# Side-chain changes in a minibinder against a bacterial GIY-YIG domain-containing protein

The surface covered by the binder, on a bacterial GIY-YIG domain-containing protein, was formed from helices, a loop and a few strand residues. It combined aromatic and leucine side chains with many lysines and arginines, and so presented both nonpolar patches and positive charge. The binder, 85 residues long, lay against it with two helices.

Target sequence: MEKQSKKYYFYVLRCRDATFYTGFSTDVTKRVKTHNLGKGAKYTRNRRPVELIYYEEFQTKSQALKKEYAFKHLTRKQKEDYLREHRVSEEFLLK

Starting binder sequence: SNAKKRRKERIADSLWTKLEATVARLAILFWALEKQEKKEGGRKIPSKKVARLQRQIAANSARFEMLNAMIDEYVAMLLEIEANQ

Predicted starting complex, target first:
């Protein structure tokens, strides 16, 4: 019996105050629930509800973590440009 | 009770803090490894520096897997307790 391959995700949340939270996870659906329960990062706990606006699947931890690190260090304008390029609706990009 | 709720919050905060630190460390290590491997041009046997980075990545990857599972299990347990009340 073959083992299932594991997937790794870079994801972006839009917080209540319109700021973005950038994260890495093996299960985005569970992780978004964790954030909204107040059991995730302090940043998101204080800015609930949070909404998943984008995620990207990778086959390796390396690929996902490099992407998450790179995106996290972009300016807000650069983040918006990236998300728009990847078809995230303008309503999620508004301040 | 409030004491039980505060303890559960402290447990979650501790696990999350450790997870975030491990994730940040892995990202830095993976970038450092890529940079060093480009410098070395694809050696057959990894240098001592590359080998050290690989060991650090392996250790932090194992720690990540443990912490990630613990957080997911902890949250699942909390949801089950609430559903039974």
């Amino acid at each position: 019996m073959e083992k299932q391959s594991k997937k790794y995700y870079f994801y972006v949340l839009r917080c209540r105050d319109a700021t973005f939270y950038t994260g890495f996870s093996t299960d985005v659906t569970k992780r978004v629930k964790t954030h909204n329960l107040g059991k995730g990062a302090k940043y998101t706990r204080n800015r609930r509800p949070v909404e998943l606006i984008y995620y990207e699947e990778f086959q390796t931890k390396s690929q996902a973590l490099k992407k998450e690190y790179a995106f996290k260090h972009l300016t807000r304008k650069q983040k918006e440009d990236y998300l728009r390029e990847h078809r995230v609706s303008e309503e999620f990009l508004l301040k | 009770s409030n004491a039980k709720k505060r303890r559960k919050e402290r447990i979650a905060d501790s696990l999350w803090t450790k997870l975030e630190a491990t994730v940040a460390r892995l990202a830095i290590l993976f970038w450092a490894l890529e940079k060093q491997e480009k410098k070395e041009g694809g050696r057959k046997i990894p240098s001592k520096k590359v080998a050290r980075l690989q060991r650090q990545i392996a250790a932090n990857s194992a720690r990540f897997e443990m912490l990630n599972a613990m957080i997911d299990e902890y949250v699942a347990m909390l949801l089950e307790i609430e559903a039974n009340q």

All structures and binding outcomes described here were computed, and none was measured.

In the starting model, the binder's first helix reached from the target's Lys39 and Arg45, past Tyr21 and Phe24, to the target helix bearing Lys61, Leu65, Lys66 and Tyr69. The second helix ran from the target's Lys61 and Phe24 towards its Arg31 and Leu37. Each candidate carried one change to the best design so far and was compared with that design.

## Aspartate in place of Leu26

With aspartate in place of Leu26, on the binder's first helix, the candidate ranked far worse than the starting design. The leucine had rested against the target's Leu65. Aspartate stayed beside that residue and formed a salt bridge with the target's Lys61, which lost its contacts with the binder's Phe30 and Glu65. New contacts appeared elsewhere, but the cost of holding a charge against a nonpolar side chain probably outweighed them. Leucine was retained.

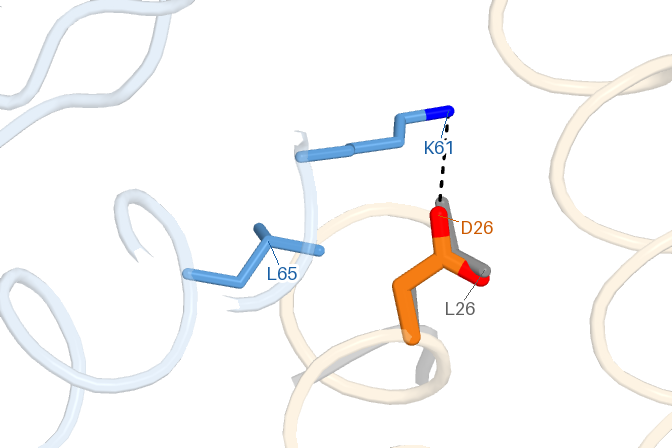
Aspartate in place of Leu26, with the old side chain in gray, the new one in orange and the target's Lys61 and Leu65 in blue. Throughout, dashed lines are the polar contacts of just the one model drawn; a bond that most other predictions lack is treated as absent in the text.

## Glutamate in place of Asp72

Glutamate in place of Asp72, on the second helix, left predicted affinity about the same. The aspartate had made a salt bridge with the target's Arg31, whereas the longer glutamate lay against the target's Lys30. That particular bridge therefore seemed dispensable, and the change was not carried forward.

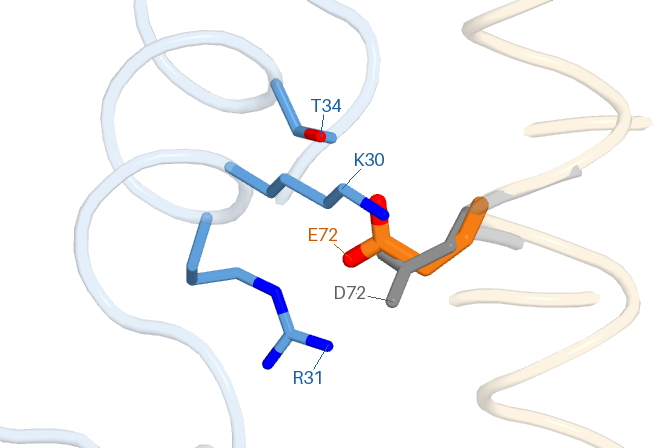
Glutamate in place of Asp72, beside the target's Lys30, Arg31 and Thr34.

## Glutamate in place of Leu79

The candidate with glutamate in place of Leu79 ranked level with the starting design and was set aside. Near the end of the second helix, either side chain met the target's Leu37, glutamate presumably through its methylene groups. The binder's Ile28 also reached the target's Tyr69, and its Asp72 paired with the target's Lys30, without net benefit.

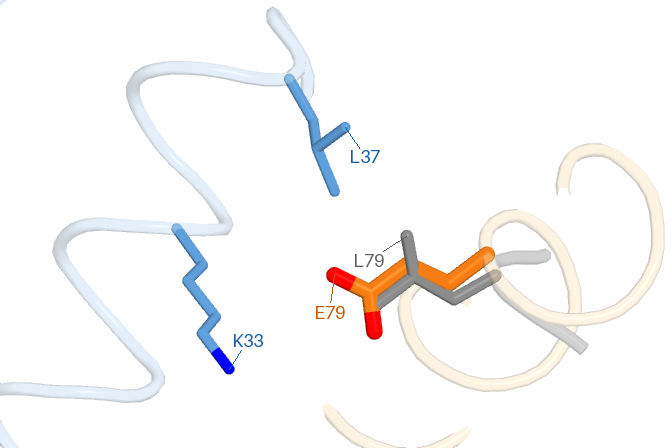
Glutamate in place of Leu79, with the target's Lys33 and Leu37.

## Glutamate in place of Asp13

The predicted effect of glutamate in place of Asp13 was neutral. This first-helix position kept its salt bridge with the target's Arg45, and the longer chain also lay along the arginine. Further contacts, including a salt bridge from the binder's Glu9 to the target's Lys39, made no evident difference. Either acid appeared to serve, and aspartate remained.

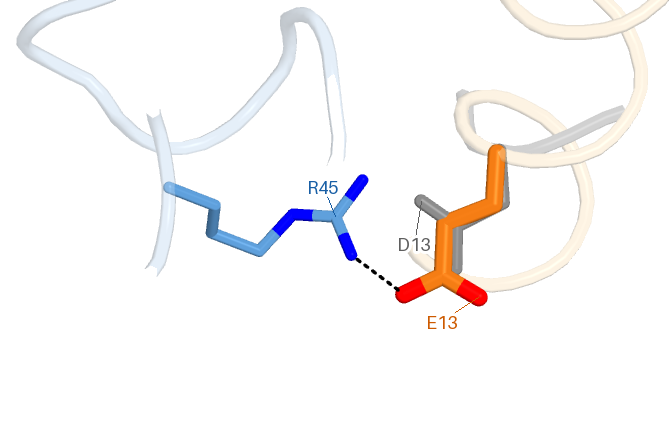
Glutamate in place of Asp13, next to the target's Arg45.

## Glutamate in place of Phe64

Predicted affinity rose with glutamate in place of Phe64. From the second helix, the phenyl ring had rested on the target's Phe24 and Thr26; glutamate instead formed a salt bridge with the target's Lys61. That lysine also gained a hydrogen bond from the binder's Ser61, and the binder's Ile28 met the target's Tyr69. The binder's Asp72 switched from the target's Arg31 to Lys30, while its Glu65 and Asn68 lost their links to the target's Lys6 and Thr26, respectively.

An acid plausibly suited this basic neighbourhood better than a ring did, although the accompanying shifts may have contributed. This candidate became the best design so far, and Glu64 was carried forward.

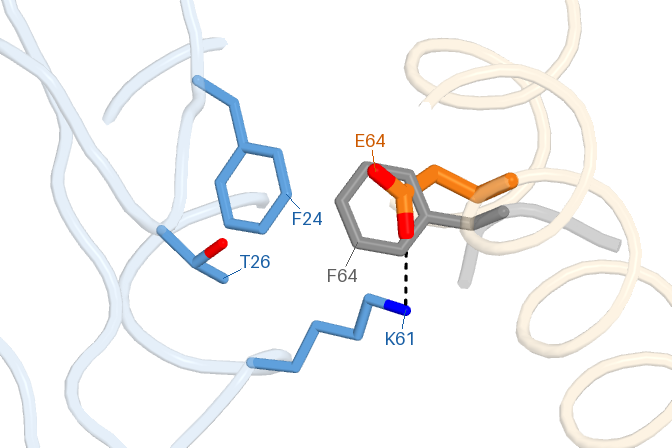
Glutamate in place of Phe64, among the target's Phe24, Thr26 and Lys61.

## Glutamine in place of Glu20

Glutamine in place of Glu20 made no appreciable difference to the ranking. Both side chains reached from the first helix to form a hydrogen bond with the target's Tyr21, suggesting that the tyrosine needed a polar partner but not necessarily a charged one. Glutamate was kept.

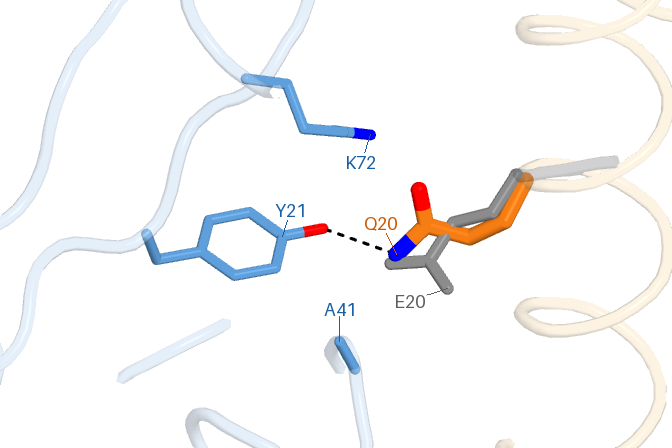
Glutamine in place of Glu20, with the target's Tyr21, Ala41 and Lys72.

## Leucine in place of Ala24

With leucine in place of Ala24, the design was expected to bind about as well as before. Alanine, on the first helix, had only grazed the target's Tyr69, and leucine made fuller contact with the ring. There was evidently room for a larger group, but filling it brought no advantage, and alanine stayed.

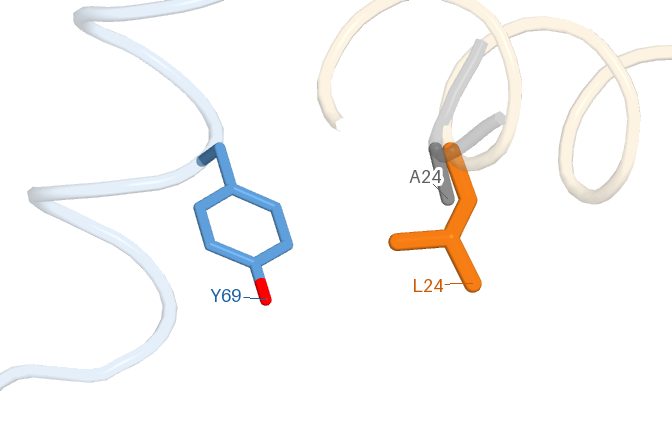
Leucine in place of Ala24, beside the target's Tyr69.

## Leucine in place of Val23

The modelled interface neither improved nor deteriorated with leucine in place of Val23. Each residue sat against the target's Phe24 and Leu65, so this nonpolar patch seemed to accept either aliphatic shape from the first helix. The change was not adopted.

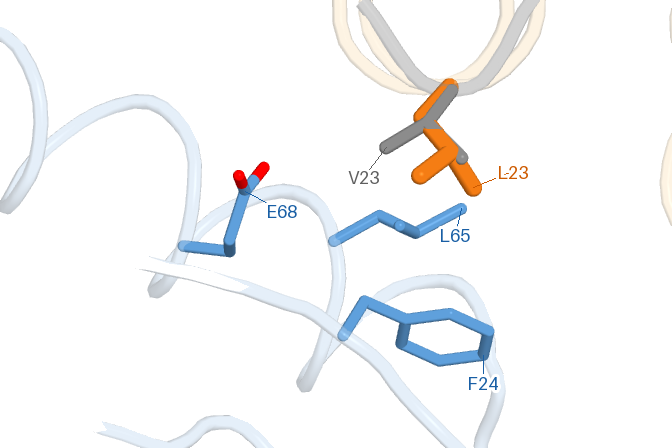
Leucine in place of Val23, with the target's Phe24, Leu65 and Glu68.

## Tryptophan in place of Glu20

Tryptophan in place of Glu20 had a strongly negative predicted effect and was discarded. Glutamate had been hydrogen-bonded to the target's Tyr21, but the variant could not be placed reliably on the target, so its contacts were unknown. Since glutamine had been tolerated, the likely difficulty was the bulk of the indole or the loss of a well-placed polar group, more than the loss of charge.

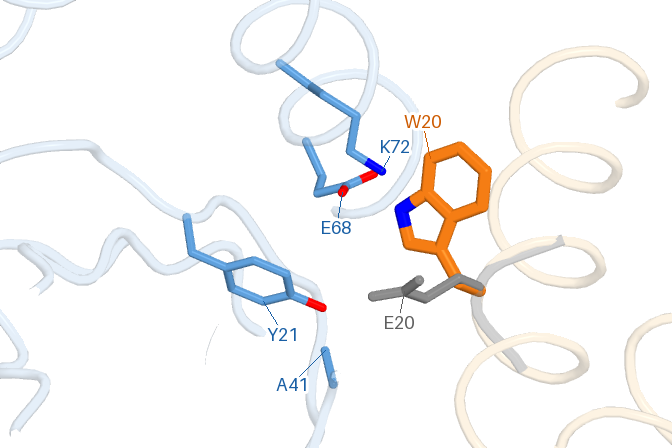
Tryptophan in place of Glu20, with the variant laid onto the earlier design's pose near the target's Tyr21, Ala41, Glu68 and Lys72.

## Leucine in place of Asp13

Predicted affinity fell sharply with leucine in place of Asp13. The salt bridge to the target's Arg45 disappeared, and the binder settled in a different pose, with the leucine against the target's Lys61. Taken with the neutral result for glutamate, this suggested that an acid here helped to hold the first helix in register. Aspartate was retained.

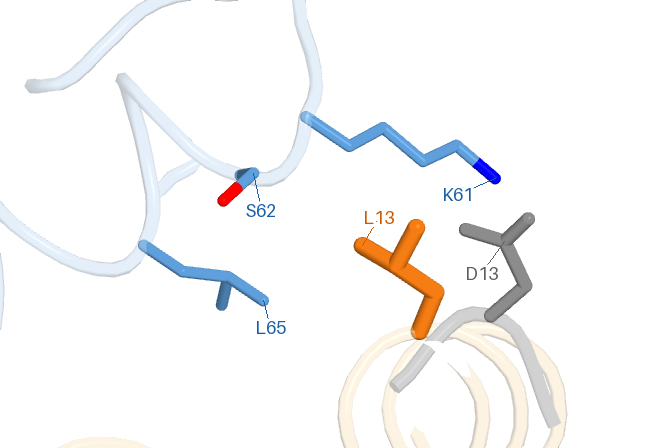
Leucine in place of Asp13, with the old binder laid onto the new pose near the target's Lys61, Ser62 and Leu65.

## Tyrosine in place of Phe30

A candidate bearing tyrosine in place of Phe30 ranked alongside the best design so far. Both rings extended from the first helix over the target's Ser62, Leu65 and Lys66. The added hydroxyl found no hydrogen-bonding partner on the target, which may explain the unchanged result, and phenylalanine stayed.

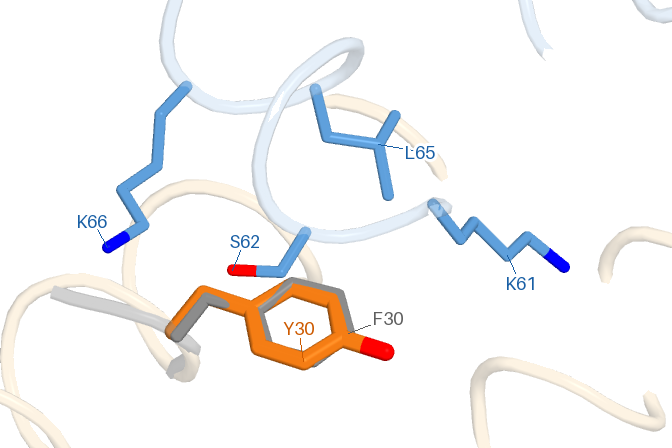
Tyrosine in place of Phe30, with the target's Lys61, Ser62, Leu65 and Lys66.

## Isoleucine in place of Ala27

The modelled interface deteriorated with isoleucine in place of Ala27. Like alanine, isoleucine touched the target's Leu65 and Tyr69, but its neighbours on the first helix suffered: Glu20, Val23 and Ile28 lost their respective contacts with the target's Tyr21, Phe24 and Tyr69. The branched side chain probably acted as a wedge where the two proteins approached closely. The change was dropped.

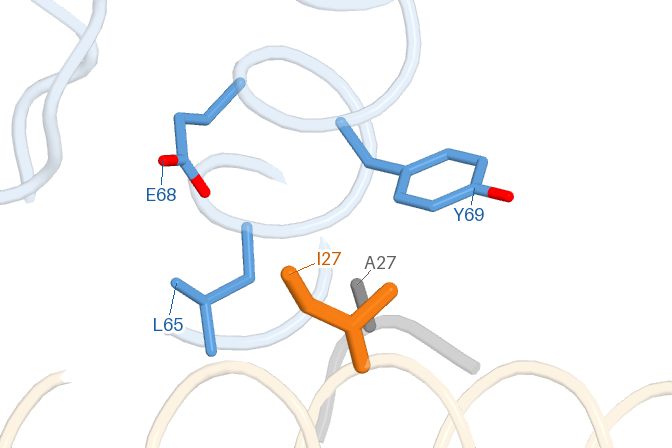
Isoleucine in place of Ala27, facing the target's Leu65, Glu68 and Tyr69.

## Tyrosine in place of Asp72

With tyrosine in place of Asp72, the candidate was expected to be a much weaker binder. The aspartate had paired with the target's Lys30. In the variant the binder lay differently, with the tyrosine against the target's Phe24, Glu68, Tyr69 and Lys72 and hydrogen-bonded to that glutamate and lysine. These contacts came at the expense of the original arrangement, which apparently accommodated either acid more readily than a large uncharged ring. Aspartate was kept.

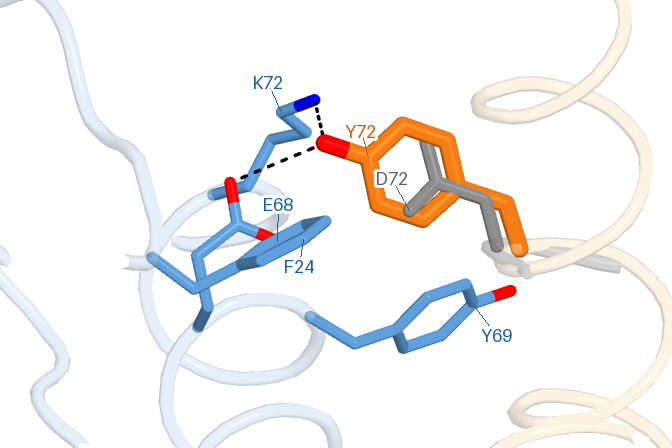
Tyrosine in place of Asp72, with the old binder laid onto the new pose near the target's Phe24, Glu68, Tyr69 and Lys72.

## Glycine in place of Ala27

The predicted effect of glycine in place of Ala27 was positive. Glycine only brushed the target's Leu65 and Tyr69, against which the alanine methyl had rested. However, the binder's Trp31 gained a hydrogen bond to the backbone of the target's Lys66, and its Asp72 settled against the target's Lys30.

Glycine usually costs a helix some stability, but here it may have let neighbouring residues seat more closely, a reading consistent with the poorer result for isoleucine. Gly27 joined Glu64 in the best design so far.

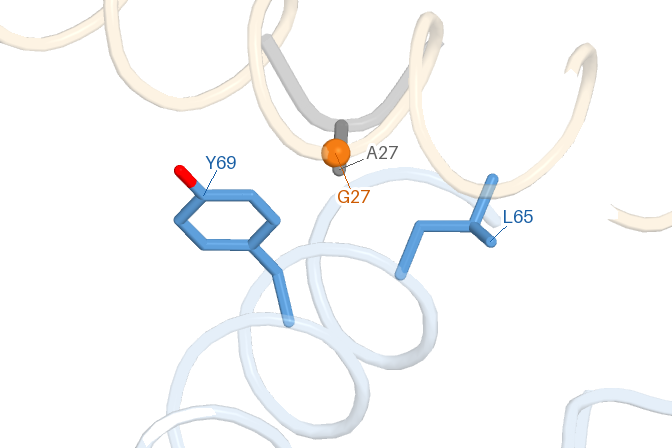
Glycine in place of Ala27, opposite the target's Leu65 and Tyr69.

## Leucine in place of Ala12

Leucine in place of Ala12 gave a candidate that ranked better. Although this first-helix alanine had touched the target's Lys39 in the starting model, it had no consistent target contact in the best design so far. Leucine reached that loop residue, while the binder's Asp72 eased away from the target's Lys30. A lysine has a long hydrocarbon stem, and covering it with a nonpolar side chain plausibly accounted for the gain. Leu12 was carried forward with Gly27 and Glu64.

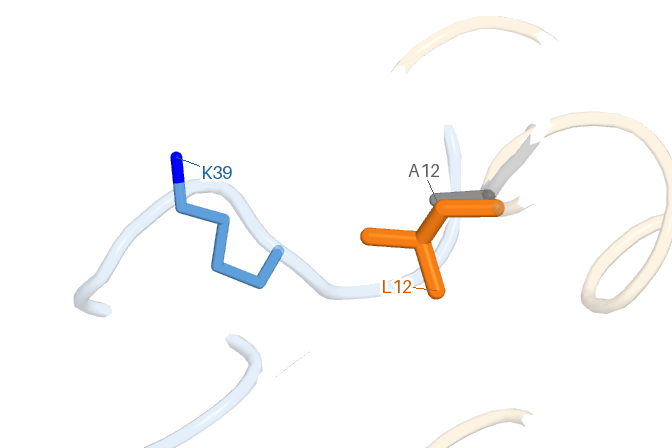
Leucine in place of Ala12, next to the target's Lys39.

## Tyrosine in place of Phe30, alongside Leu12 and Gly27

In this newer background, tyrosine in place of Phe30 again left predicted affinity essentially unchanged. Phenylalanine now touched the target's Lys61 as well as Ser62, Leu65 and Lys66, and tyrosine preserved all but the Lys61 contact. The ring common to both residues seemed to be what mattered, and phenylalanine remained.

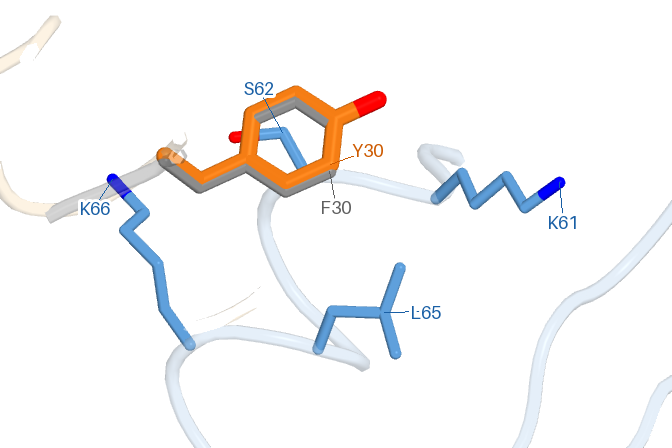
Tyrosine in place of Phe30, beside the target's Lys61, Ser62, Leu65 and Lys66.

## Glutamate in place of Ser61

The ranking held steady with glutamate in place of the binder's Ser61. On the second helix, serine had formed hydrogen bonds with the target's Lys61. Glutamate lay against that lysine and made a salt bridge with it, but the binder's Glu64 and Phe30 lost their own contacts there. The new acid appeared simply to take over an existing partner, and it was not kept.

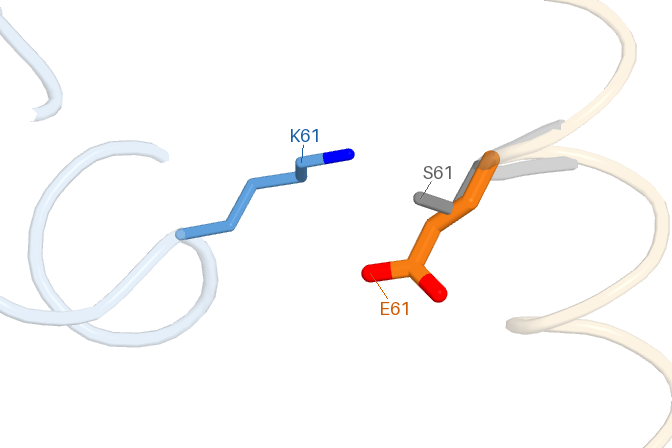
Glutamate in place of the binder's Ser61, with the target's Lys61.

## Leu12, Gly27 and Glu64 together

The best design overall had leucine in place of Ala12, glycine in place of Ala27 and glutamate in place of Phe64. It ranked far better than the starting design, and its interface was predicted with confidence.

Final binder sequence: SNAKKRRKERILDSLWTKLEATVARLGILFWALEKQEKKEGGRKIPSKKVARLQRQIAANSAREEMLNAMIDEYVAMLLEIEANQ

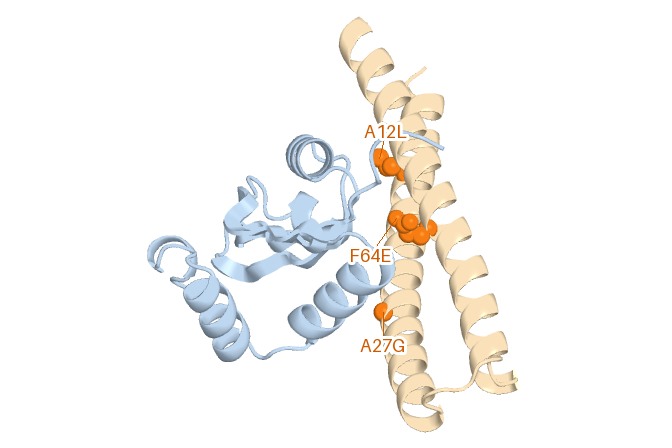
The whole final complex, with the target in pale blue, the binder in pale orange and the side chains that differ from the start as orange spheres.

On the binder's first helix, the predictions favoured leucine at position 12 against the target's Lys39, an acid at 13 for its Arg45, and glutamate or glutamine at 20 for its Tyr21. Opposite the target's Leu65, Lys66 and Tyr69, they favoured leucine at 26, glycine at 27 and either phenylalanine or tyrosine at 30. The binder's Trp16, set against the target's His35 and adjoining loop, and its Trp31 and Glu34, at the target's Lys66, also carried the modelled interface, though they were never varied.

On the second helix, the predictions favoured acids at positions 64 and 72, facing the target's Lys61 and Lys30. A further acid at binder position 61 added nothing, nor did leucine at 23 or 24. The changes to avoid were aspartate at 26, added bulk at 27, and large uncharged side chains at the polar positions, namely leucine at 13, tryptophan at 20 and tyrosine at 72, each of which displaced or unsettled the modelled binder.